# A minibinder for a fungal lipocalin-like protein

The starting design is a 76-residue minibinder that modelling cannot place reliably on its target, a lipocalin/cytosolic fatty-acid binding domain-containing protein from Sordariomycetes. All structures and binding effects here are computed predictions, not experimental measurements.

Target sequence: MRSFALLPLAAAALASCQNDTTSPAPAVPNVVPSLWDGECYYPTGDIGFGLESYLGRWYQVAGTLAPFTGNCKCIRAEYSLNDNGTVKVNNTCEAAGRAVNILGTASPADPGYGAKGVFRVQFPGQPGPECAGPNYIVQDYTGDFAIVQSSNFSTLFILSREQQVEGDVLDAWIDRAGLLGSNLDNVIKNDQTECQFN

Starting binder: MKYTKLEIAEKMVEIVIERNKDEETINLTEIPKEEIQKVWKILKERYDVEYDEDNAENIYFFYLEYLFEPPGQESE

A model of the two together, with the target as the first chain:
Amino acid sequence: MRSFALLPLAAAALASCQNDTTSPAPAVPNVVPSLWDGECYYPTGDIGFGLESYLGRWYQVAGTLAPFTGNCKCIRAEYSLNDNGTVKVNNTCEAAGRAVNILGTASPADPGYGAKGVFRVQFPGQPGPECAGPNYIVQDYTGDFAIVQSSNFSTLFILSREQQVEGDVLDAWIDRAGLLGSNLDNVIKNDQTECQFN
Amino acid sequence: MKYTKLEIAEKMVEIVIERNKDEETINLTEIPKEEIQKVWKILKERYDVEYDEDNAENIYFFYLEYLFEPPGQESE
Repeated sequence: MRSFALLPLAAAALASCQNDTTSPAPAVPNVVPSLWDGECYYPTGDIGFGLESYLGRWYQVAGTLAPFTGNCKCIRAEYSLNDNGTVKVNNTCEAAGRAVNILGTASPADPGYGAKGVFRVQFPGQPGPECAGPNYIVQDYTGDFAIVQSSNFSTLFILSREQQVEGDVLDAWIDRAGLLGSNLDNVIKNDQTECQFN
Repeated sequence: MKYTKLEIAEKMVEIVIERNKDEETINLTEIPKEEIQKVWKILKERYDVEYDEDNAENIYFFYLEYLFEPPGQESE
């Protein structure tokens, strides 16, 4: 007498790869790879990252709230190459009715943290960072949008090539950042209205 | 009421902006140390802060980046 053995059907989580140009953002799995170096966690950078196409202007359309940036409008970043191959970082916003900026440098992180889209950004006069690895990790890059994350998932930037983003599109990108491991409790939509000094 | 170092740095940036209102763009990372001391003097005239001028440059430069970034990574 042989018993019929039922094999359990394992439910596999399917990664959704959608290239629909009418969709606001692609769907991704809930599982986000990260590296633990004994001190800090580092999200995995997007393997599709290309520095040449990343250069130029980005508008910050959402991000983790900071004390000053809560009063800072029209946050934008400009990235260009220095002669030595590092990236010049020029972060600008409107504060107290004026355009203000800070200048820094982005260098590639140690290749052990990822080959592409992982950087250390430094500004003059700052102490060394707490974590040994990257503080600027491009988790997702589609050419028009970028999700940028710091070590320990503590700082999120959602960057857009377009200054004005439809509300439902931005909501979808914020939701995607949550799926990529960001805590959304302190994430705000940045004010890109009535900008004086673009 | 006591002000945190971040609040003092924010007030210092506001004073820098006021003093440079004729500039099209104000580069906060390249403010001269002499200007920071003038800004500190104005800060002390406006606010009762517990730090003194020996702290001014340290507060300004150490916290400048954090004014553009969220809390979650603190350095002393």

Each mutant is made from, and compared with, the current lead, initially the starting design. Mutations are always in the binder.

## Helix 3, the tail loop and strand 1

What does Y to K at position 66 do in helix 3, where the tyrosine has no reliable contacts?

Prediction: The mutant ties with the start in silico. Trading the ring for a positive charge leaves the binder's placement uncertain.

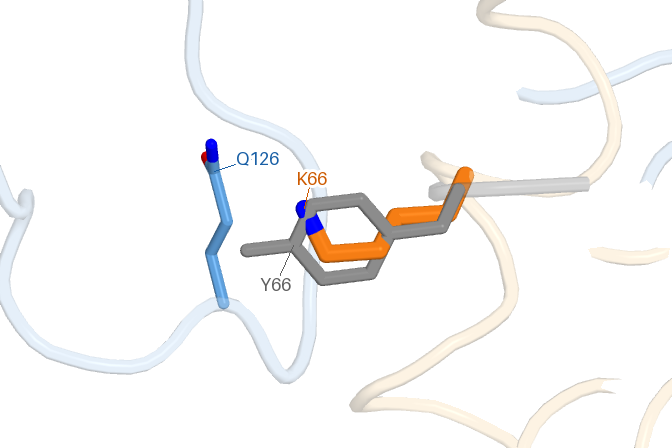
Y to K at position 66 with target Q126, showing the old side chain in gray, the new in orange and target residues in blue. Here and below, any dashes link polar atoms that lie close in one sampled model; the description keeps to bonds found in a majority of the models.

What about P to W at position 71, a tail-loop residue whose partners are also unknown?

Prediction: Again there is no real change, and the start remains the current lead. No dependable binding arrangement emerges.

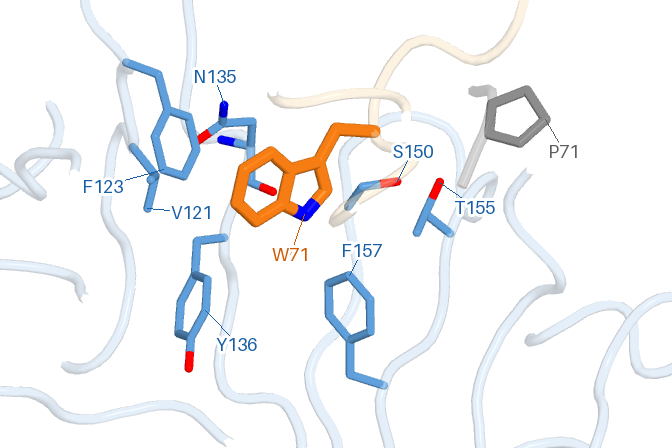
P to W at position 71 with target F123, Y136 and F157, the old binder overlaid on the new pose.

How does T to H at position 25 fare, replacing a strand 1 threonine with no established contacts?

Prediction: It outperforms the start in silico and becomes the current lead. The binder now has a defined position, with H25 against target A99 and F197. The flat histidine ring probably suits this nonpolar patch better than threonine does.

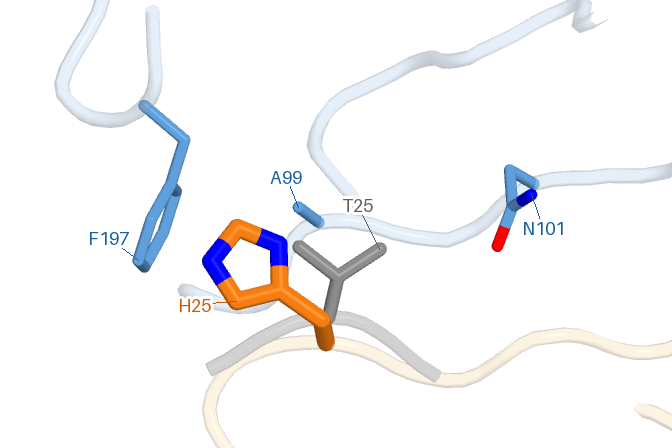
T to H at position 25 with target A99, N101 and F197.

## The loop after strand 1

What follows from L to T at position 28 with Q to L at position 73? Binder L28 rests on target V100 and I102 and shares a backbone hydrogen bond with N101. Binder Q73, in the tail, grazes target T64 and N186.

Prediction: The pair underperforms by a wide margin in silico, and its placement becomes uncertain. Smaller, polar threonine may cover the hydrophobic strand poorly, though neither mutation is tested alone.

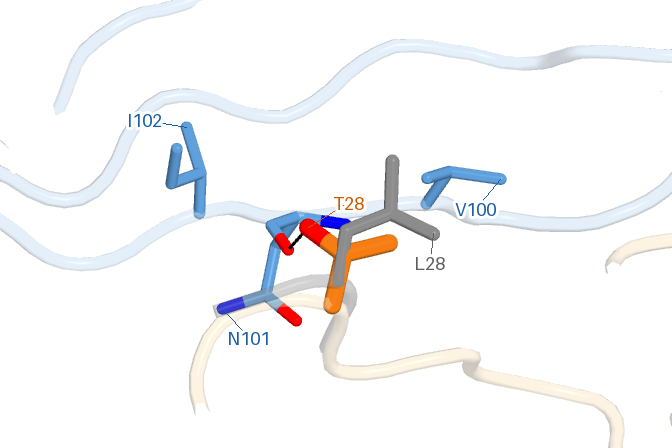
L to T at position 28 with target V100, N101 and I102.

And L to G at position 28 with L to Y at position 67? Binder L28 has the same partners, while L67 in helix 3 meets target F68 through packing and a backbone hydrogen bond.

Prediction: This mutant falls far below the current lead and cannot be positioned reliably. Losing L28 is a plausible cause, since glycine has no side chain to bury, but the tyrosine may contribute.

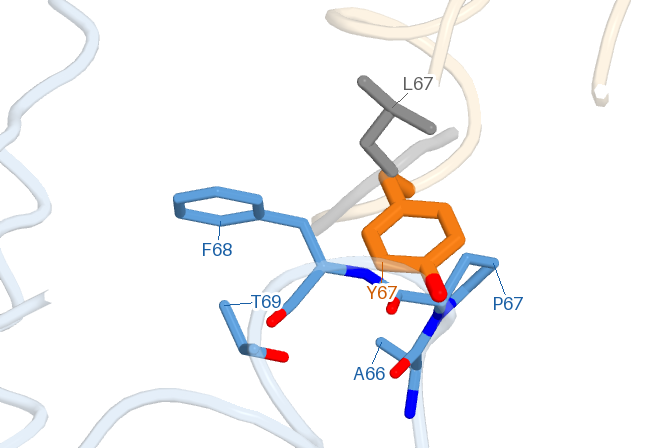
L to Y at position 67 with target P67, F68 and T69, the mutant overlaid on the earlier pose.

## Helix 3 and the loops facing the target

What happens with K to P at position 21 and E to P at position 65? The backbone of binder loop residue K21 hydrogen-bonds to target R98. Binder E65, in helix 3, touches target F123 and hydrogen-bonds to Q126.

Prediction: The mutant strongly outperforms in silico, and both prolines are carried forward. P21 keeps the bond, and P65 lies against target F123 and Q126. Binder I17 gains contact with target R98, while binder V13, I26 and T29 lose some packing. Proline's rigidity may help preset the bound shape, but the credit cannot be divided.

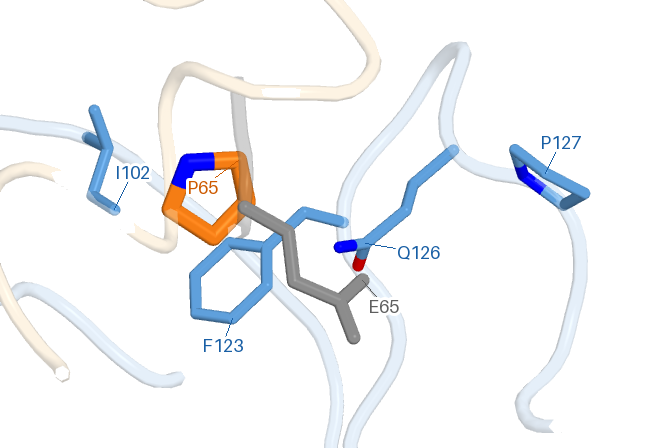
E to P at position 65 with target I102, F123, Q126 and P127.

What comes of E to R at position 74, a tail residue with no consistent partner?

Prediction: The charge reversal matches the current lead and is not kept. R74 brushes target E130, binder P70 reaches target T155 and F157, and binder Q73 hydrogen-bonds to target S151. These added contacts apparently count for little.

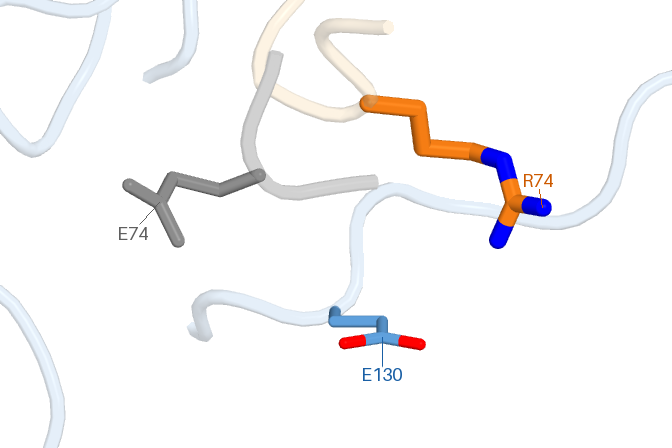
E to R at position 74 with target E130, the old binder overlaid on the new pose.

How do E to P at position 24 and P to E at position 65 combine? Binder loop residue E24 pairs its backbone with target A99 and touches F197. Binder P65 sits on target F123 and Q126.

Prediction: Together they underperform heavily in silico. P24 keeps its predecessor's contacts, but binder E65 and F62 do not pack against target Q126, and binder P21 loses its bond to target R98. Removing P65 may loosen the helix's fit, or the new proline may strain its loop.

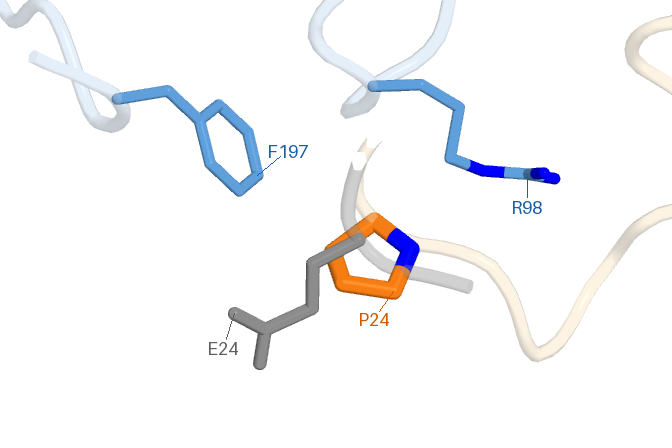
E to P at position 24 with target R98 and F197.

What is the effect of F to L at position 68? This helix 3 ring nestles among target C72, N91, T92, C93, V100, N101 and I102.

Prediction: A large drop follows. Leucine reaches only target C93, N101 and I102, although binder P70 picks up target T155 and F157. Hydrophobicity alone seems insufficient, and the site probably needs the ring's breadth.

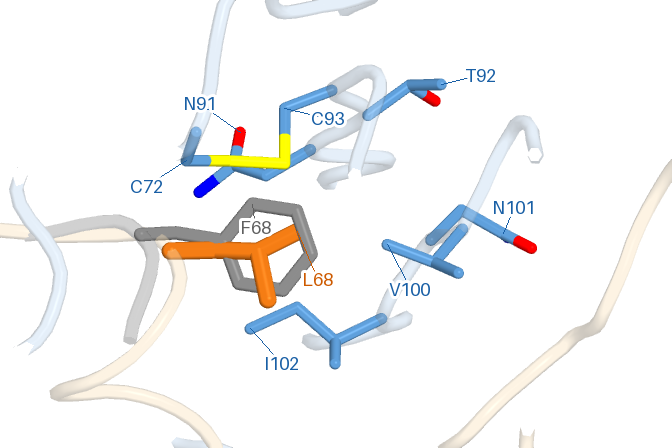
F to L at position 68 with target C72, N91, C93 and I102.

What about L to Y at position 28 with F to S at position 68? Both original residues touch target V100 and I102, and the ring extends to the neighbouring strand.

Prediction: The mutant greatly underperforms in silico and has no trustworthy placement. Serine probably leaves the ring's site empty, while tyrosine may crowd the leucine's space.

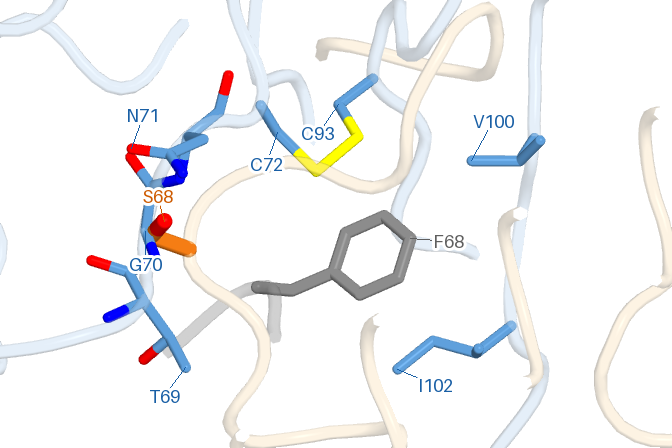
F to S at position 68 with target C72, C93, V100 and I102, the mutant overlaid on the earlier pose.

How does F to E at position 62 fare? This helix 3 residue leans on target Q126 and P127, and its backbone hydrogen-bonds to Q126.

Prediction: Glutamate outperforms phenylalanine in silico and joins the current lead. It touches only target P127, while binder I26, P70 and E74 gain contacts with target R98, T155 and E130, respectively. The local contacts do not explain the gain, though a polar residue may suit a partly exposed edge.

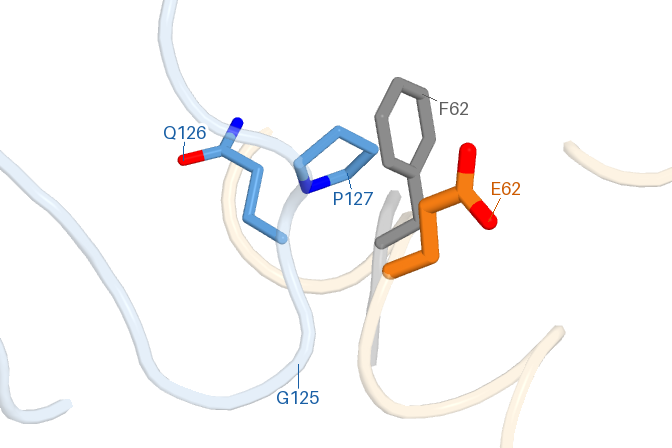
F to E at position 62 with target G125, Q126 and P127.

What does P to V at position 65 do, where proline contacts target F123 and Q126?

Prediction: Valine underperforms sharply in silico. It keeps target Q126 but loses F123. Binder I26 and E74 lose their new contacts, while binder F61 gains target P124. This single mutation suggests that proline's compact ring or backbone geometry matters here.

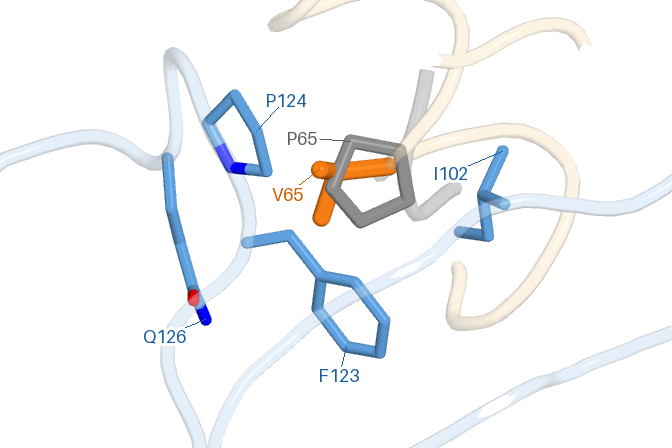
P to V at position 65 with target F123, P124 and Q126.

What results from P to S at position 21 with Q to F at position 73? The backbone of binder P21 bonds to target R98, and binder Q73 now rests against target S154.

Prediction: The current lead outperforms this pair in silico. S21 keeps the bond, but binder N20 loses its own to target R98, and F73 finds no stable partner. A looser loop or an unburied ring could be responsible.

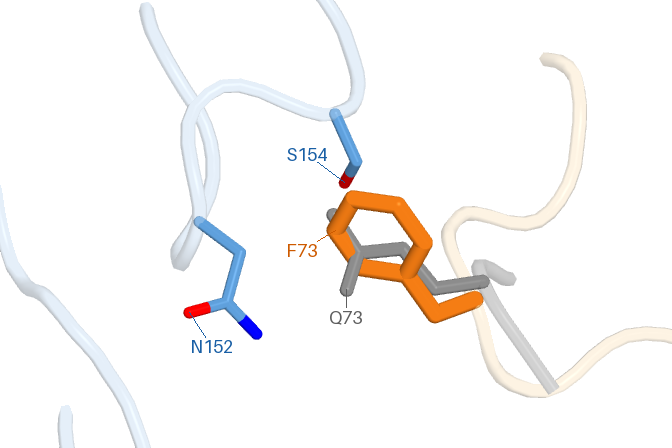
Q to F at position 73 with target N152 and S154.

And E to V at position 24 with L to V at position 64? Binder E24 still meets target A99 and F197, while L64 in helix 3 presses on target I102.

Prediction: The double mutant underperforms in silico. V24 preserves both contacts, but V64 only skims I102. Binder I17 gains target A95 and A96, binder E62 bonds to target Q126, and binder I26 loses target R98. Shorter reach at position 64 is a plausible cause, though not isolated.

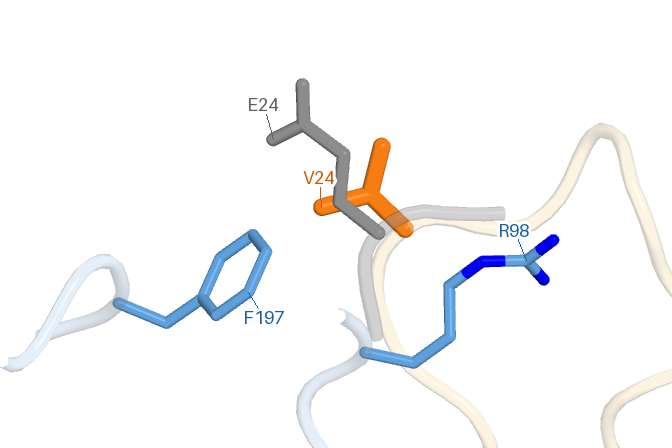
E to V at position 24 with target R98 and F197.

What happens with L to F at position 67, where leucine now lightly touches target T69, C72 and I102?

Prediction: The mutant draws level with the current lead, which stays. The ring settles against target F68 and C72, while binder E74 loses target E130. Extra bulk seems tolerated but unrewarded.

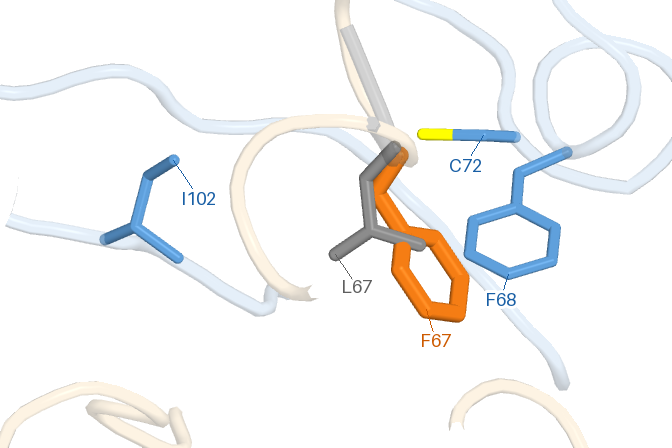
L to F at position 67 with target F68, C72 and I102.

## The whole interface

The best design far outperforms the start in silico and has a confidently modelled interface. It carries K to P at position 21, T to H at position 25, F to E at position 62 and E to P at position 65.

Final binder: MKYTKLEIAEKMVEIVIERNPDEEHINLTEIPKEEIQKVWKILKERYDVEYDEDNAENIYFEYLPYLFEPPGQESE

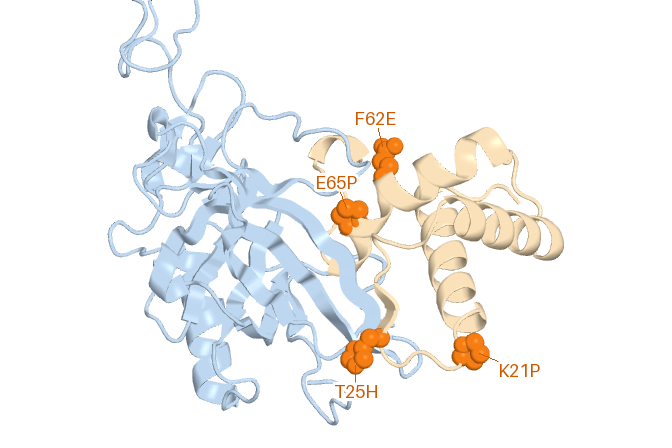
The final complex, with the target pale blue, the binder pale orange and side chains that differ from the start as orange spheres.

The predictions favor a binder that pairs its backbone, at positions 24, 26 and 28, with the target strand at A99 and N101, while the preceding loop offers backbone hydrogen bonds to target R98. Along this stretch they favor histidine at 25 against target F197 and, less certainly, proline at 21 and leucine at 28.

In helix 3, they favor phenylalanine at 68 across target N91 to C93 and I102, proline at 65 against target F123, glutamate over phenylalanine at 62, and probably leucine's reach at 64. They disfavor shrinking binder F68 or replacing P65, and every mutant lacking L28 fares much worse, though each carries a second mutation. Added contacts at position 67 or in the tail bring no predicted benefit, so the priority is to preserve the strand pairing and the close hydrophobic fit around target I102.